Scientist: The target is a YybH family protein from Gemmatimonas sp.: MRRELLVVGVVMGLSACNGGSEAAKTDSASAPAVAVAATADPVAVRAAIDSANKRGAQGFNTGSADAMIANYADDAVVMMPGMKVMVGKAAIDAGMKGMFQSMDMKNFMQATTDVVVEGDVAIESGTMTLEAGPKGAKLAVDTIKYLTVWKKQGDGSWKIIRDINNTDIAPKM

The starting minibinder is: VSAFGPMAAAMRILQRQMRENPDDPDVVSKVKSAFRKFMKAIRKAQGDDDDDDDDDFDLLFDAAAFR

Modelled complex:
């Protein structure tokens, strides 16, 4: 039988409380071993990307992009529609701070569609949605598709080195 | 996840609100303020002193005479 609006309660009970269970903090001694295992196993690499994205989305919905930005290499190359190519984590940080200062943003959702792992490179594609508007104004919804390239770093961690996105909304003209 | 994806979505939403509410001075003022703050932050972080795009956009908004 079809579910009504009550599904929200079940999702809330299953929410990231377990995903953010700080078990990762108690397992800090094993973090290097996990990073090594992730580079050797595509399933583990996908799981690491999923975990990083979950942390980023959770932080974003509380008004912080810090966890999302932490996934980027310092010299990452980012491509946005209508703008020149941006290089560097500092540009990402500045842009996100500016948006949080001037915009109301909520209900950010992200879904990874696919991850292809080839050696020390992983290619992630997916979609995102959010509600946004200038502070004090009515919010509207938009949807975006993206592709990110992750690279294994010298310390065994994975960082985004390339990022491109564009809207699913057809252009008016 | 693309950290710039939310920024691109927000910019599109600002543009859509301008198109749908051209006669609402409160919406126009808030959209212009948000857009300027966002673009200023990006230009500063990129070290780009060329703000032709930002100037053109500001002039376009003023020339549109949203009063």
């Amino acid at each position: 039988m079809r579910r009504e609006l009550l599904v929200v309660g079940v999702v809330m009970g299953l929410s990231a409380c377990n995903g953010g269970s700080e078990a990762a903090k108690t397992d800090s001694a094993s973090a290097p071993a996990v990073a090594v295992a992730a580079t050797a196993d595509p399933v583990a690499v996908r799981a690491a990307i999923d975990s990083a994205n979950k942390r980023g989305a959770q932080g974003f919905n509380t008004g912080s992009a810090d966890a999302m930005i932490a996934n980027y290499a310092d010299d990452a190359v980012v491509m946005m529609p209508g703008m020149k190519v941006m290089v560097g984590k500092a540009a990402i940080d500045a842009g996100m701070k500016g948006m949080f200062q001037s915009m109301d943003m909520k209900n950010f959702m992200q879904a990874t569609t696919d991850v292809v792992v080839e050696g020390d490179v992983a290619i992630e594609s997916g979609t995102m949605t959010l509600e946004a508007g200038p502070k004090g104004a009515k919010l509207a919804v938009d949807t975006i598709k993206y592709l990110t390239v992750w690279k294994k770093q010298g310390d065994g961690s994975w960082k985004i080195i390339r990022d491109i996105n564009n809207t699913d909304i057809a252009p008016k003209m | 996840v693309s950290a710039f994806g939310p920024m691109a979505a927000a910019m599109r939403i600002l543009q859509r609100q301008m198109r749908e509410n051209p006669d609402d001075p409160d919406v126009v003022s808030k959209v212009k303020s948000a857009f300027r703050k966002f673009m200023k932050a990006i230009r500063k972080a990129q070290g780009d002193d060329d703000d032709d795009d930002d100037d053109d956009f500001d002039l376009l908004f003023d020339a549109a005479a949203f009063r």

Colleague: All structures and binding effects here are computational inferences, not observations.

Scientist: Is the binder's A41K variant worth synthesizing if I want tighter binding?

Colleague: Probably not; predicted binding looks unchanged. In the binder's second helix, A41 only grazes target A94, while lysine lies along A94, K97 and G98. Nearby, though, binder A45 and Q46 lose contacts, which may cancel the gain. The starting design remains the current lead.

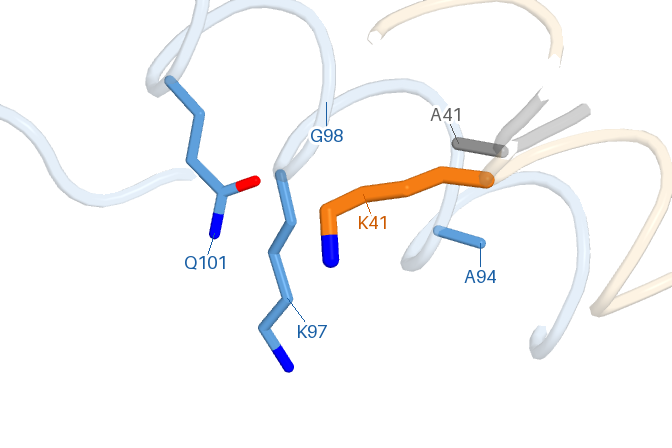
Binder swap A41K beside target A94, K97, G98 and Q101, with the old side chain gray, the new one orange and target residues blue. Each close-up shows one of several predicted models, with close polar atoms joined by dashes; the text goes by what most predictions agree on, which may be fewer bonds.

Scientist: Is complex formation favoured or disfavoured by A3M, F38A and A45F together?

Colleague: Disfavoured, the predictions say. M3, opening the first helix, adds target A65, I69 and M96, and F45 spreads over A90, A91 and A94. But trimming F38 gives up target G95, and binder V1 loses its backbone hydrogen bond to target Y146. These losses may outweigh the added surface.

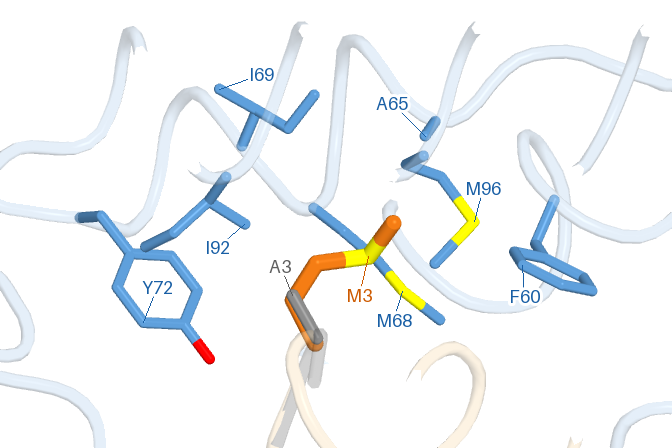
A3M among target F60, A65, M68, I69, Y72, I92 and M96.

Scientist: Are A10K, R19L and I42L bad news for binding?

Colleague: Yes, predicted binding is far worse, and the binder cannot be placed reliably. In the current lead, A10 rests on target M99 and M103, I42 meets M83, M86 and G95, and R19 only brushes K172. A charged lysine may be unwelcome among methionines, but no swap is isolated.

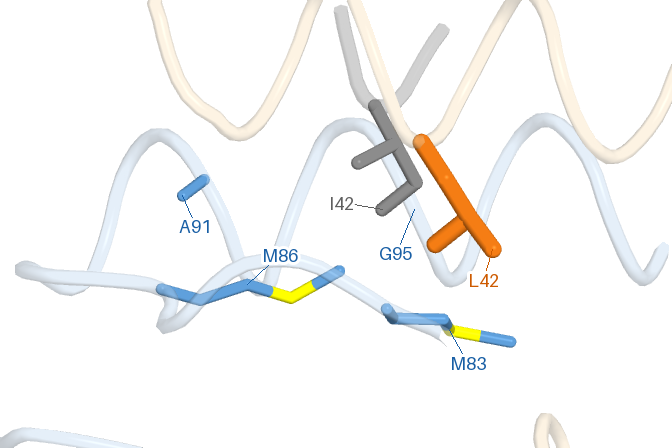
I42L near target M83, M86, A91 and G95.

Scientist: What is the expected outcome of Q17E, A34L and A45D?

Colleague: Probably diminished binding, again without a trustworthy structure. Binder Q17 donates a hydrogen bond to the target's K138 backbone, which charged glutamate cannot do. A34 and A45 sit against target S102 and A91, where bulk or charge might fit poorly. These explanations are tentative.

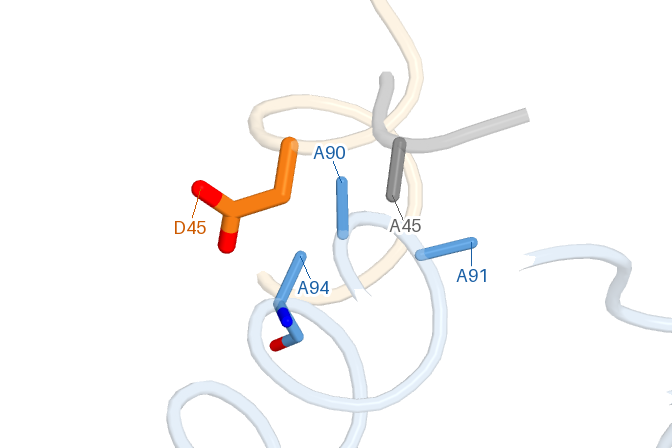
A45D near target A90, A91 and A94.

Scientist: Does F4A bind better or worse than the current lead?

Colleague: Better; predicted binding improves, making this the current lead. The first-helix phenylalanine touches target V78, M80, M86 and I92. Alanine keeps only M80, but its backbone now hydrogen-bonds to target D163 and N165. Removing the ring probably lets the helix settle against those polar groups.

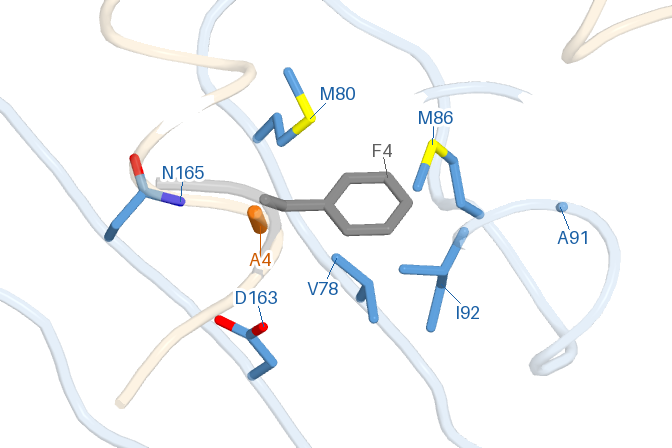
F4A with target V78, M80, M86, A91, I92, D163 and N165.

Scientist: Would G5M, L14R and A65V leave binding unaffected?

Colleague: No, it is predicted to drop. M5 reaches target M128, I144 and Y146, where glycine makes little contact, but binder V1 loses its hydrogen bonds to target E124 and Y146. R14 keeps target M103 and loses P134, while position 65 stays off the interface. A disturbed N-terminus could be the cost.

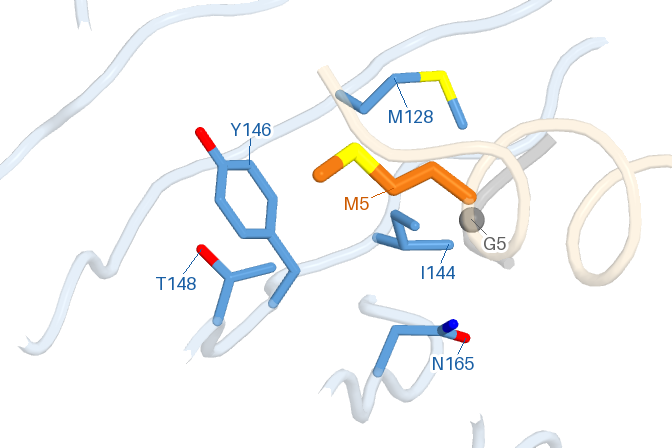
G5M beside target M128, I144, Y146, T148 and N165.

Scientist: Is R67E worth making?

Colleague: Probably not; modelled binding is about the same. Neither side chain at the binder's last position engages the target steadily, so the charge reversal presumably has little to act on.

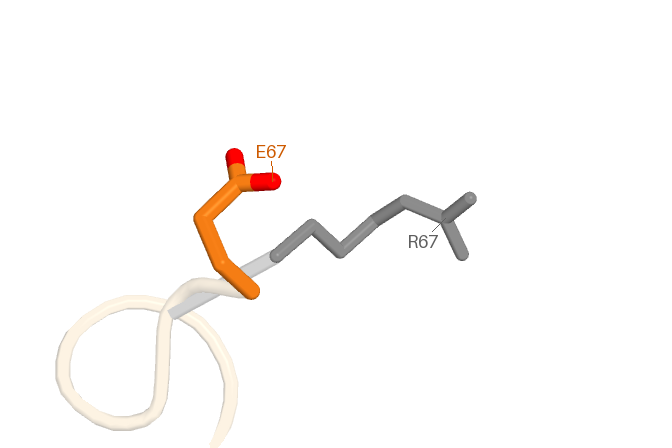
R67E, with no target residue close enough to draw.

Scientist: Do A10Q, L14V and K30S favour or disfavour the complex?

Colleague: They are predicted to disfavour it. Q10 adds target M103 to M99, and V14 keeps leucine's partners, M103 and P134. Serine, however, loses K30's hydrogen bond to the target's G136 backbone, and binder R12 and I13 fit less closely against target D142. That end of the interface may be loosening.

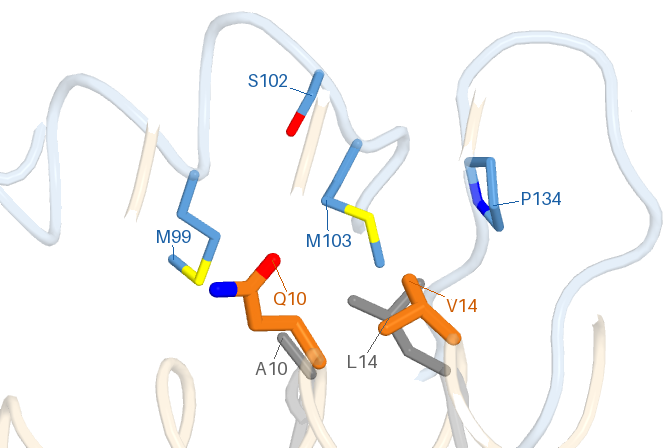
A10Q and L14V near target M99, S102, M103 and P134.

Scientist: Are G5E, P6F and F66Y bad news?

Colleague: No, neither good nor bad in the predictions. F6 extends proline's contacts with target F60, F108 and M128 to M68, M96 and L130. E5 hydrogen-bonds to target N165 but sits near the similarly negative D163, so repulsion may offset the gains. Position 66 has no lasting contact either way.

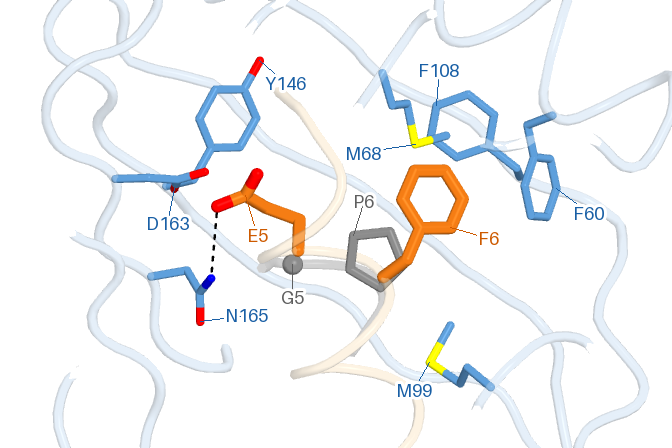
P6F and G5E with target F60, M68, M99, F108, Y146, D163 and N165.

Scientist: What should I expect from L14F, K30L and F38S?

Colleague: Probably diminished binding, as modelled. F14 retains target M103 and P134, but L30 cannot make lysine's hydrogen bond to target G136. S38 gives up the ring's contacts with target M83 and G95. Either loss could explain the decline.

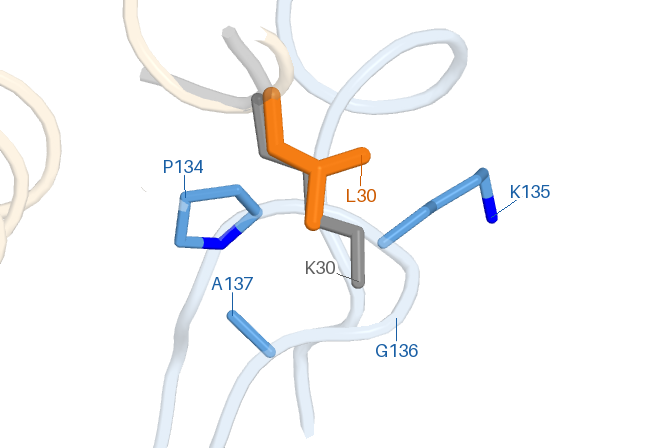
K30L beside target P134, K135, G136 and A137.

Scientist: If I order A4L with A9Y and V31T, do I get better or worse binding?

Colleague: Far worse, by prediction. L4 reaches target V78 and M79 but loses the backbone hydrogen bond to D163. Y9 trades target I144 for L130 and hydrogen-bonds to D142's backbone, while position 31 still just skims P134. Bulk may displace the first helix, consistent with F4A, though position 4 isn't isolated here.

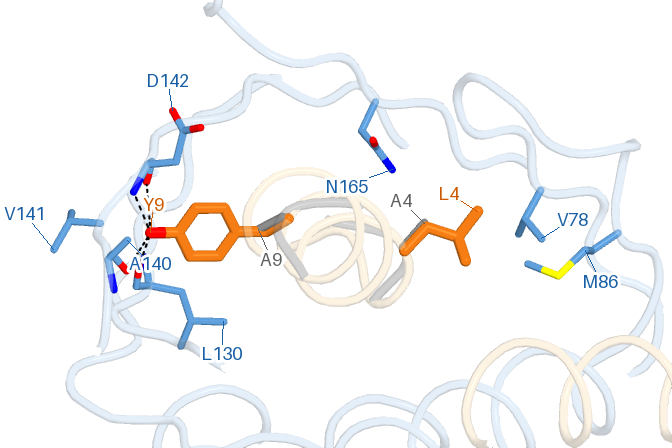
A9Y and A4L with target V78, M86, L130, A140, V141, D142 and N165.

Scientist: Is it true that F66L leaves binding unaffected?

Colleague: Yes, essentially, in the predictions. Neither residue at this third-helix position holds on to the target, and the contact shifts elsewhere seem to matter little.

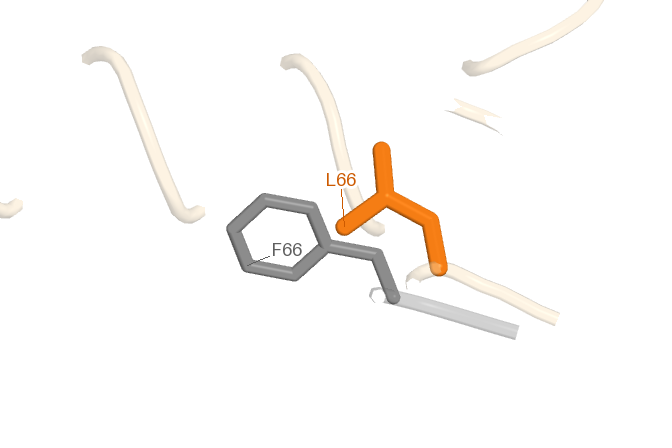
F66L, with the old binder laid onto the new pose and no target residue close enough to draw.

Scientist: Is a design with P6V, K37V and R67G worth synthesizing?

Colleague: Yes, likely; predicted binding improves, and it becomes the current lead. V6 keeps target F60, F108 and M128 and adds M96, suiting that hydrophobic patch. V37 settles on target G98 and S102, which lysine only skirts. G67 gains a hydrogen bond between its backbone and target T167's. Any of these could contribute.

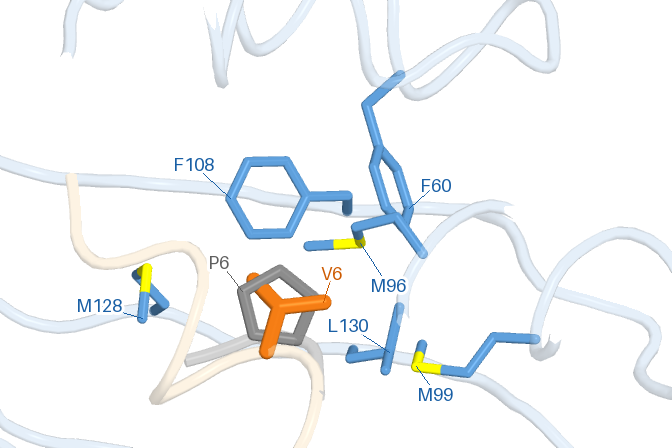
P6V among target F60, M96, M99, F108, M128 and L130.

Scientist: Is the complex favoured or disfavoured by M18A, A41K and I42V?

Colleague: Favoured, as computed, so this is now the current lead. K41 again extends from target A94 to K97 and G98. V42 keeps target M83 but releases A91 and G95, and position 18 stays clear of the target. A41K alone is neutral in the starting design, so the gain may need the other swaps or the changed background. The contacts don't settle it.

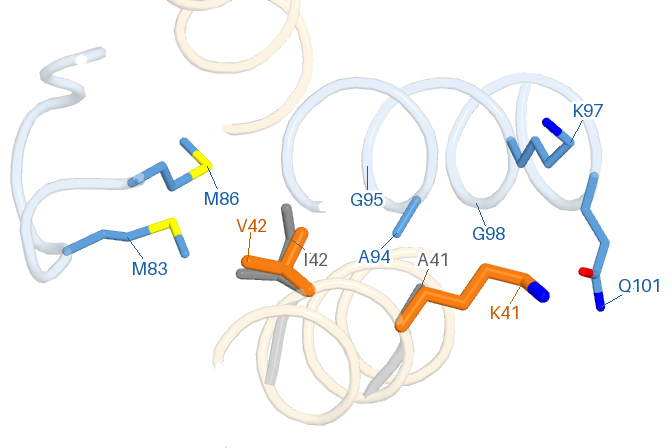
I42V and A41K with target M83, M86, A94, G95, K97, G98 and Q101.

Scientist: Would M11Y, R19E and Q46M be bad news?

Colleague: Yes, predicted binding falls sharply. M46 keeps target M86 and adds A91, but forfeits glutamine's hydrogen bonds to the target's K84 and V85 backbone. Positions 11 and 19 lose their faint contacts, and binder K30 lets go of target G136. Losing polar anchors at both ends of the second helix is a plausible cause.

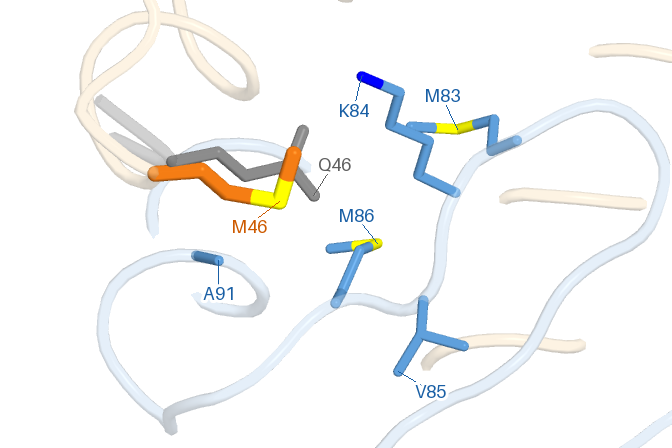
Q46M beside target M83, K84, V85, M86 and A91.

Scientist: What is the expected outcome of S2I, A3W and F38I?

Colleague: Probably diminished binding. I2 loses serine's hydrogen bond to target D163 and moves toward G56, M68 and F108. W3 reaches target V78, M80, M86, I92 and M96 but gives up backbone hydrogen bonds to Y72 and D163. I38 leaves target M80, M83 and G95. Binder V1 also changes partners, suggesting that the extra bulk reseats the N-terminus.

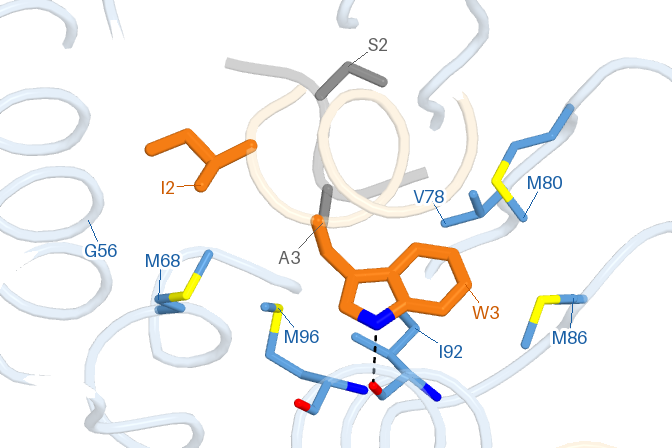
A3W and S2I with target G56, M68, V78, M80, M86, I92 and M96.

Scientist: Which design is best overall?

Colleague: The one carrying F4A, P6V, M18A, K37V, A41K, I42V and R67G. It is predicted to bind far better than the start, with a confidently modelled interface: VSAAGVMAAAMRILQRQARENPDDPDVVSKVKSAFRVFMKKVRKAQGDDDDDDDDDFDLLFDAAAFG

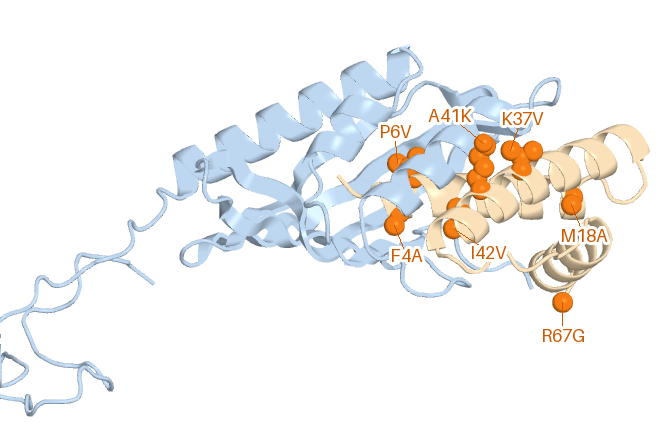
The whole final complex, target pale blue and binder pale orange, with side chains that differ from the start as orange spheres.

Scientist: So what does this target want from a binder?

Colleague: The predictions favor a compact N-terminus: V1, S2 and alanines at 3 and 4, hydrogen-bonding to target N53, Y72, E124, Y146 and D163. The small residue at 4 is the only gain tied to a single swap.

They also favor hydrophobic binder residues on the target's methionine-rich surface: V6 by F60 and F108, M7 by M96 and M99, L14 by M103 and P134, and F38 by M80 and M83. Small A9, A10 and A45, and valines at 37 and 42, complete the fit.

Around these, the best design keeps binder R12's salt bridge to target D142, and hydrogen bonds from binder R16, Q17, K30 and Q46 to the target's backbone.

Avoid bulk at positions 2 to 4, shrinking F38, and removing those polar anchors, though most of this evidence comes from combined swaps. Extra contact alone does not ensure better predicted binding.